Sequence variants of a nanobody against an anti-sigma factor antagonist

The target was an anti-sigma factor antagonist from Eubacteriales.

Target sequence: MDVSFSREGDSLVVMIEGEIDHHTASRVRERIDNKFLMEPVKNMILDLSRVTFMDSAGIGLILGRMNRVTSIGGKVTLRKPQPEIQRLLRMSKLEALVDLDA

Starting nanobody, numbered sequentially along the chain: EVQLVESGGGLVQPGGSLTLSCAASGFTVEDNPFAWYRQAPGKKRELVAGIKDEDLTLYMDSVKGRFTISRDNAKNSVYLQMNSLRAEDTAVYYCATKPLIRRGSELVRSSDFLWGQGTLVTVSS

In silico complex, binder last:
Amino acid sequence: MDVSFSREGDSLVVMIEGEIDHHTASRVRERIDNKFLMEPVKNMILDLSRVTFMDSAGIGLILGRMNRVTSIGGKVTLRKPQPEIQRLLRMSKLEALVDLDA
Amino acid sequence: EVQLVESGGGLVQPGGSLTLSCAASGFTVEDNPFAWYRQAPGKKRELVAGIKDEDLTLYMDSVKGRFTISRDNAKNSVYLQMNSLRAEDTAVYYCATKPLIRRGSELVRSSDFLWGQGTLVTVSS
């Protein structure tokens, strides 16, 4: 599991690689929140294209980030989830945007 | 021309309280996120608390419920209220931001952190 950051306009892009589960979610959340605090952006893009596995802890991480970002008037976008992850997002009724495959 | 000045540190007994202040000049605190960091002897500087637009706050776990970050736009200052202090809170405390600075008719965010000089907090019996 690895997390990296980049910027696209008024958005922090968060690339998550590997698995988001009960063992990794706390660390991922901490890194995202610390980075987002000082970046001069309101929006967040969670790039899920390299996420290979996600469970309910990953859903909670996404929901928590949505709540925090929307509290300051921003928007969270989910980018390029793999098919299995996209299915999980749909079953969890997350209405975040799902990017086209590129 | 832009500056942060911390104050309010000192020697305090365990269980005591201190209020740290971070006064900004050359820019306004209202337009900027702020964080308090601390560095204890022999340790890396660590994030303690932060405040981002419209009161989104962040605290490290060990200070939640004991520390409160706040912003006073009228005094152009950011504060850290520290209650129930413990020996492990002993450190030099720094405030920091990436200031939004007016350049001509536009506001431009600095790419570098602006740090204050630090204020020492010692918690000891």

The structures and binding outcomes here were not measured, but predicted by a model that scored each interface.

1. Pro33Ala, in the nanobody's CDR1, was predicted to improve binding and became the working design. Proline and alanine both rested against the target's Met38, so the contacts did not explain the gain. Alanine may have eased proline's constraint on the backbone while remaining small enough to fit.

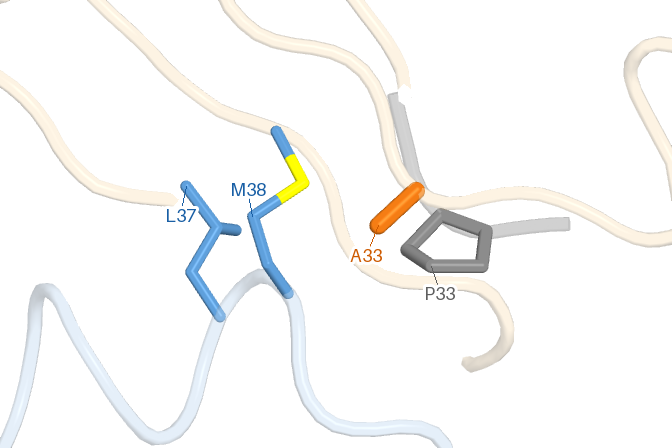
Pro33Ala, with the old side chain in gray, the new one in orange, and target Leu37 and Met38 in blue. Each close-up shows one of several predicted models, with close polar atoms joined by dashes; the text follows the consensus of the predictions, so the two can differ.

2. Lys52Ile, in CDR2, scored far below the working design. The lysine had hydrogen-bonded to the target's backbone at Phe36, Glu39 and Val41 while lying against Phe36, Leu37 and Ile72. With isoleucine, the model found no reliable placement for the nanobody. A hydrocarbon side chain cannot donate hydrogen bonds, so the mutation probably removed an anchor.

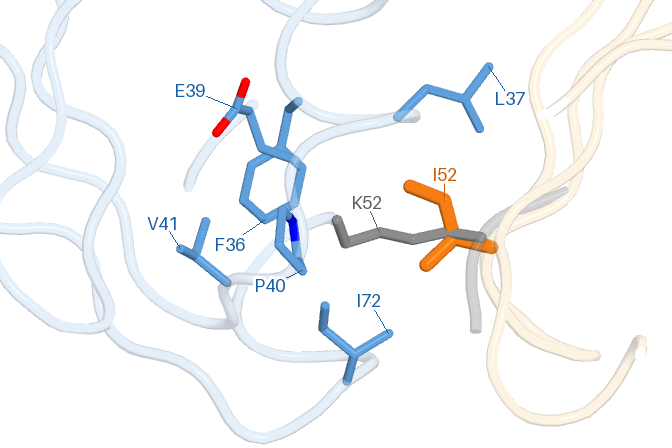
Lys52Ile laid onto the earlier pose, with target Phe36, Leu37, Glu39, Pro40, Val41 and Ile72.

3. Arg109Leu, in CDR3, left predicted binding about the same, and arginine stayed. Both side chains leaned on the target's Pro40, suggesting that this contact depended on arginine's carbon stem more than its charge.

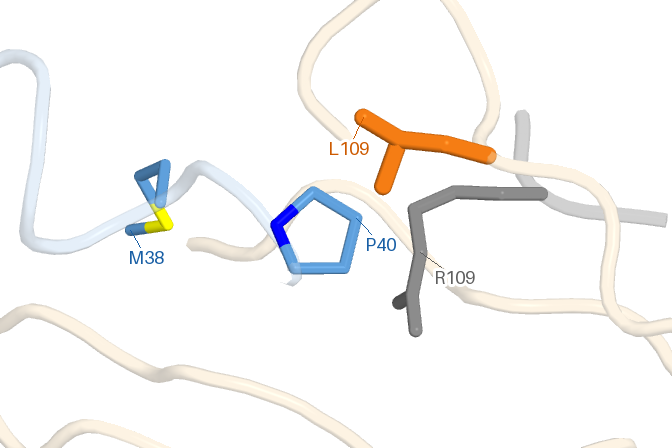
Arg109Leu beside target Met38 and Pro40.

4. Leu56Glu, in CDR2, was predicted to impair binding severely. Leucine had nestled among the target's Phe36, Arg68 and Ile72, and the variant could not be docked with confidence. Although glutamate can pair with arginine, placing a charge against the two hydrophobic residues was probably too costly a substitute for leucine's close fit.

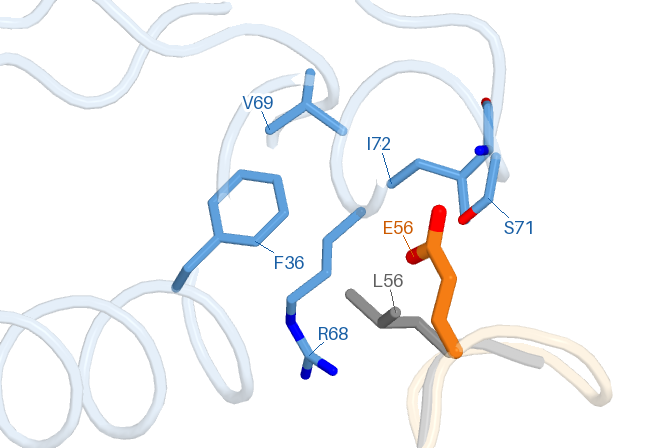
Leu56Glu laid onto the earlier pose, with target Phe36, Arg68, Val69, Ser71 and Ile72.

5. Arg109Phe scored about level with the working design and was not kept. The ring met the target's Pro40, just as arginine and leucine had. With three quite different side chains serving equally, this contact appeared undemanding about shape.

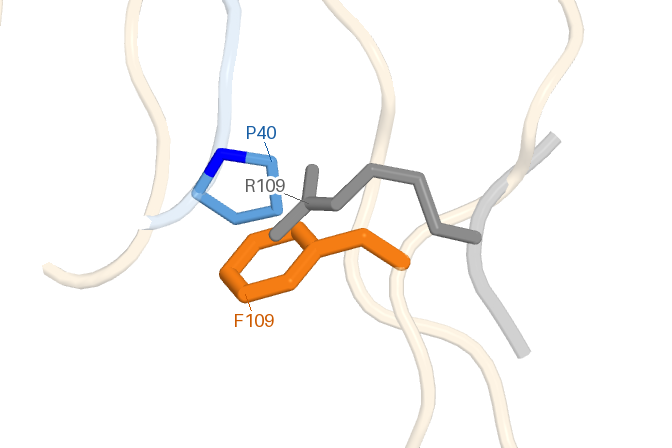
Arg109Phe beside target Pro40.

6. Leu58His, in CDR2, made little difference to predicted binding, so leucine remained. Histidine preserved the contact with the target's Asp33 and added a hydrogen bond to its Asn34. Elsewhere, the nanobody's Lys64 came close to the target's Arg29, and repulsion between these positive charges may have offset the new bond.

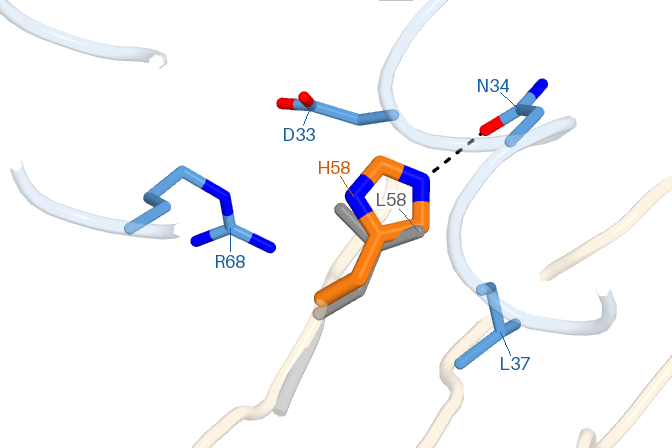
Leu58His with target Asp33, Asn34, Leu37 and Arg68.

7. Leu58Pro scored below the working design. The side chain's contact moved from the target's Asp33 to its Leu37, and the neighboring nanobody residue, Thr57, lost its backbone hydrogen bond to target Arg68. Proline's rigid ring probably distorted the stretch of backbone that presented this bond.

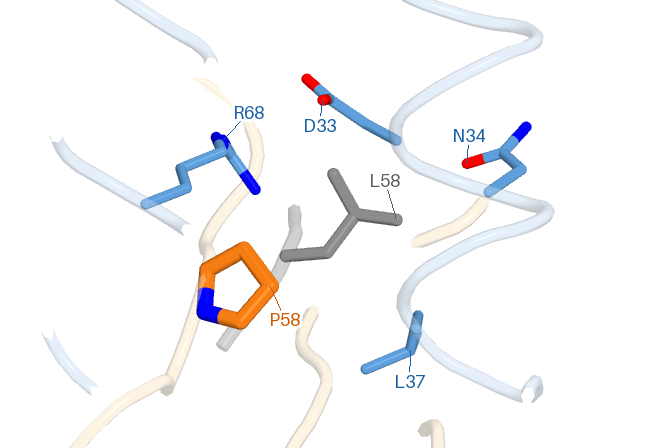
Leu58Pro with target Asp33, Asn34, Leu37 and Arg68.

8. With Phe34Val, in CDR1, predicted binding was essentially unchanged, and the mutation was set aside. Phenylalanine had only grazed the target's Leu37 and Met38, and valine made no lasting contact, so there was probably little to lose. A salt bridge appeared between nanobody Asp61 and target Arg29, without a net benefit.

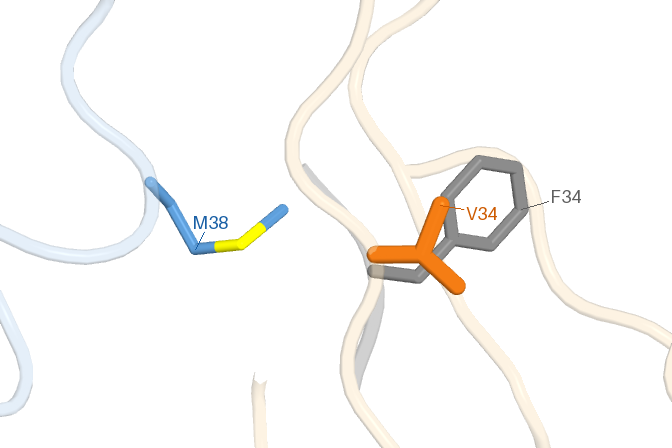
Phe34Val beside target Met38.

9. Glu54Asp, in CDR2, scored far below the working design. Glutamate had no consistent contact with the target, whereas the shorter aspartate settled against target Ile72. The nanobody's Lys98 also ended up near the target's Lys35. A carboxylate against a hydrophobic residue and a pair of like charges could both have hurt, though neither clearly explained so large a drop.

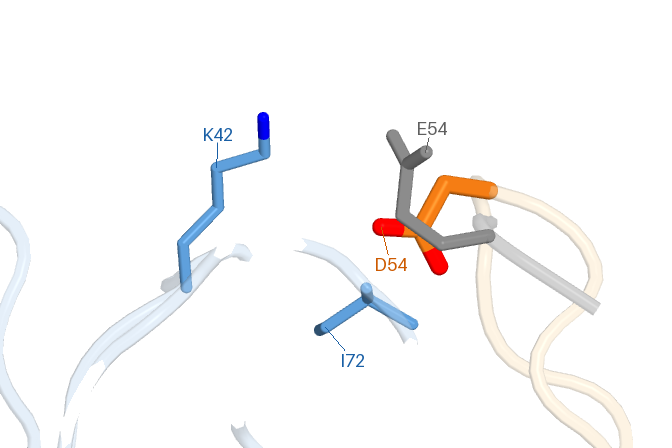
Glu54Asp with target Lys42 and Ile72.

10. Asp53Ser, also in CDR2, scored above the working design and was carried forward alongside Pro33Ala. Aspartate had made no stable contact, and serine only brushed the target's Ile72. Nearby, however, the nanobody's Asp55 gained a backbone hydrogen bond to target Ser71. The benefit was plausibly indirect, with a small, neutral residue letting the loop sit more favorably against the target's helix.

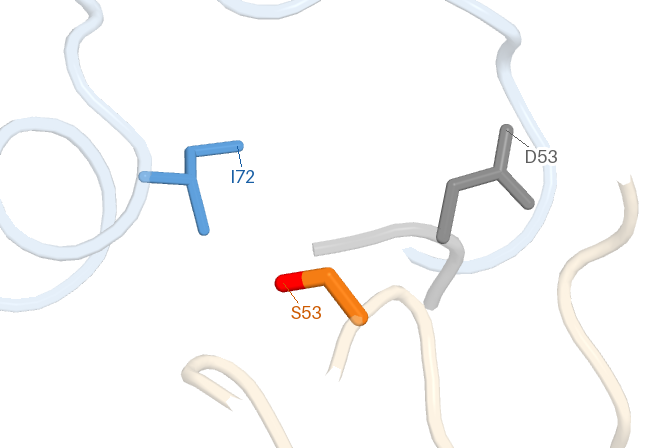
Asp53Ser beside target Ile72.

11. Gly50Leu, at the base of CDR2, was predicted to impair binding sharply. Glycine had lightly touched the target's Leu37. Despite its bulk, leucine made only glancing contact with that residue and target Ile72, and the nanobody adopted a different pose. The original arrangement probably had no room for a large side chain here.

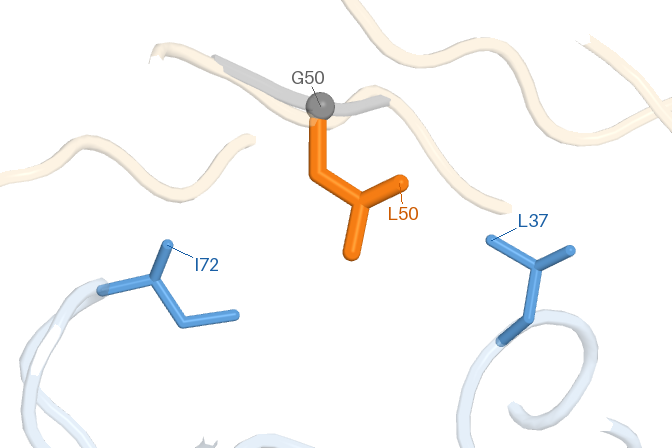
Gly50Leu with target Leu37 and Ile72, the earlier nanobody laid onto the variant's pose.

12. Ala33Tyr fell far below the working design. Alanine had fitted against the target's Met38, but with tyrosine no convincing complex emerged. The aromatic ring was likely too large for a space that had accommodated alanine and proline.

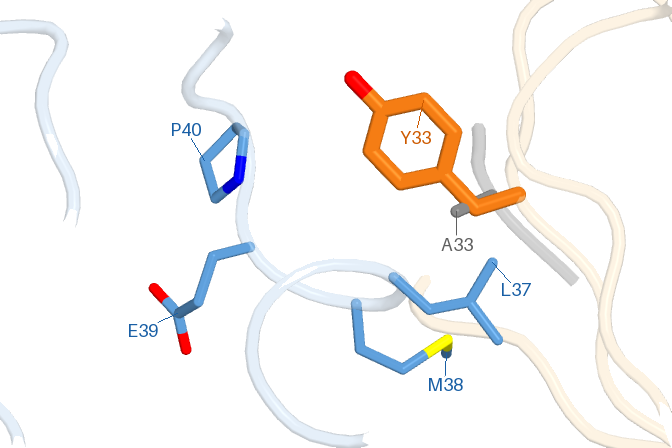
Ala33Tyr with target Leu37, Met38, Glu39 and Pro40.

13. Leu56Val was predicted to impair binding greatly. Leucine had reached the target's Phe36, Arg68 and Ile72, whereas valine left the nanobody's placement uncertain. Valine is also hydrophobic, but it is shorter and branches closer to the backbone. Together with the glutamate variant, this suggested that the site needed leucine's reach and shape as well as its nonpolar character.

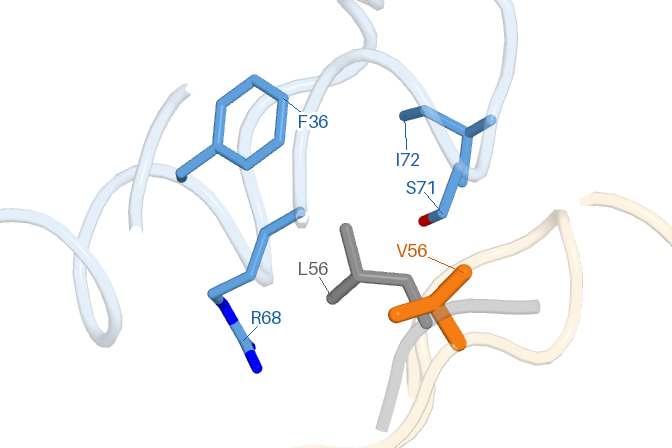
Leu56Val laid onto the earlier pose, with target Phe36, Arg68, Ser71 and Ile72.

14. The Lys52Val variant scored far below the working design. Lysine's hydrogen bonds to the target backbone disappeared, along with its hydrophobic contacts. The nanobody was modelled in another pose, where valine merely skimmed the target's Leu63, Ser92, Lys93, Leu94 and Leu97. As with isoleucine, a branched hydrocarbon apparently could not replace a long chain tipped with an amino group.

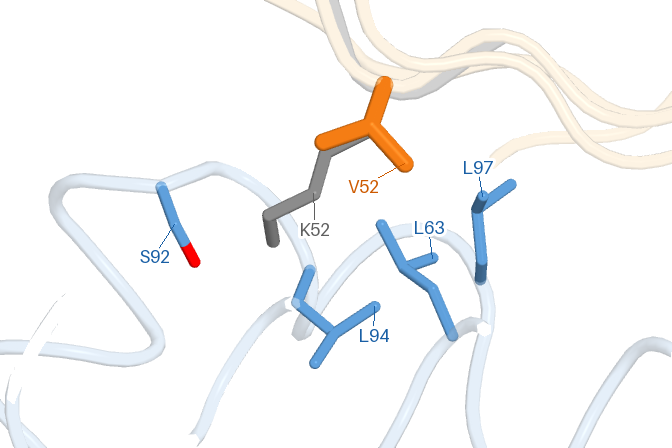
Lys52Val with target Leu63, Ser92, Leu94 and Leu97, the earlier nanobody laid onto the variant's pose.

15. Ala33Lys heavily impaired predicted binding. Where alanine had sat against the target's Met38, lysine yielded no trustworthy pose. Any attraction to the target's nearby Glu39 was evidently not enough. Lysine and tyrosine differ chemically but are both large, which pointed to crowding as their shared problem.

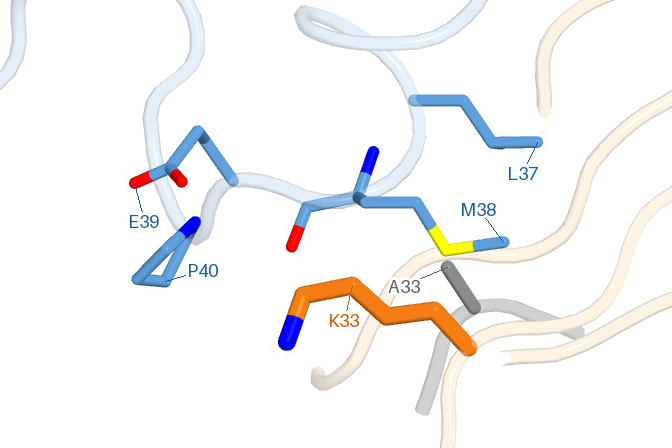
Ala33Lys with target Leu37, Met38, Glu39 and Pro40.

16. Phe113Ile, in CDR3, scored below the working design. Phenylalanine had lain against the target's Met38, while isoleucine held no persistent contact. Aromatic rings pair well with methionine, and the smaller side chain probably could not reach it. A new salt bridge between nanobody Lys98 and target Glu39 did not make up the difference.

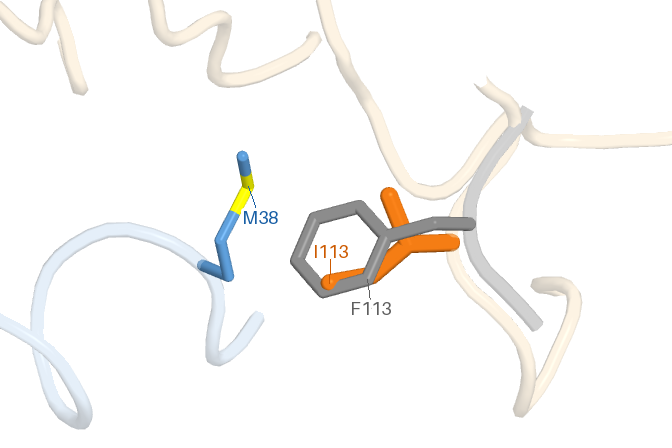
Phe113Ile beside target Met38.

The best design overall was variant 10, carrying Pro33Ala and Asp53Ser. It scored far above the starting nanobody, and its interface was predicted with confidence.

Final sequence: EVQLVESGGGLVQPGGSLTLSCAASGFTVEDNAFAWYRQAPGKKRELVAGIKSEDLTLYMDSVKGRFTISRDNAKNSVYLQMNSLRAEDTAVYYCATKPLIRRGSELVRSSDFLWGQGTLVTVSS

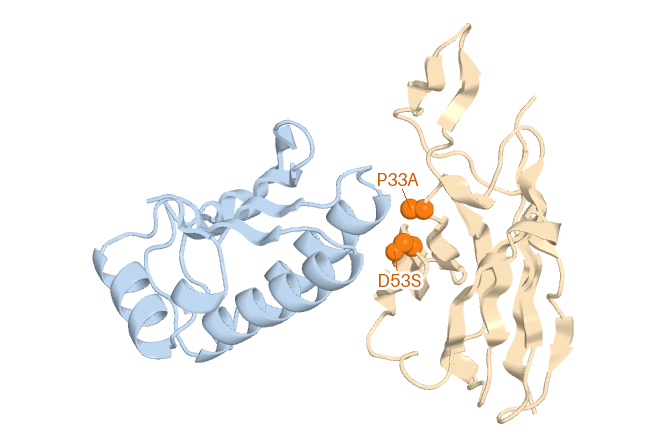
The whole final complex, with the target in pale blue, the nanobody in pale orange, and its Ala33 and Ser53 side chains as orange spheres.

Against this target, the predictions favored an interface led by CDR2. They called for lysine at nanobody position 52, bonding to the target backbone at Phe36, Glu39 and Val41, and leucine at 56, fitting among target Phe36, Arg68 and Ile72. Backbone hydrogen bonds from nanobody Asp55 and Thr57 to target Ser71 and Arg68 supported this core, with serine preferred over aspartate at 53. The target's Met38 was best served by a small residue at nanobody position 33 and an aromatic ring at 113. In the final model, framework Leu47 also met target Asn34 and Leu37, and framework Asp61 paired with target Arg29, though neither position was varied.

Nanobody position 109 accepted varied side chains, 58 tolerated histidine, and 34 tolerated valine. The predictions argued against bulk at 33 or 50, proline at 58, branched hydrocarbons at 52, and a negative charge at 56. They also disfavored shortening Glu54, Leu56 or Phe113, however conservative such a mutation might look.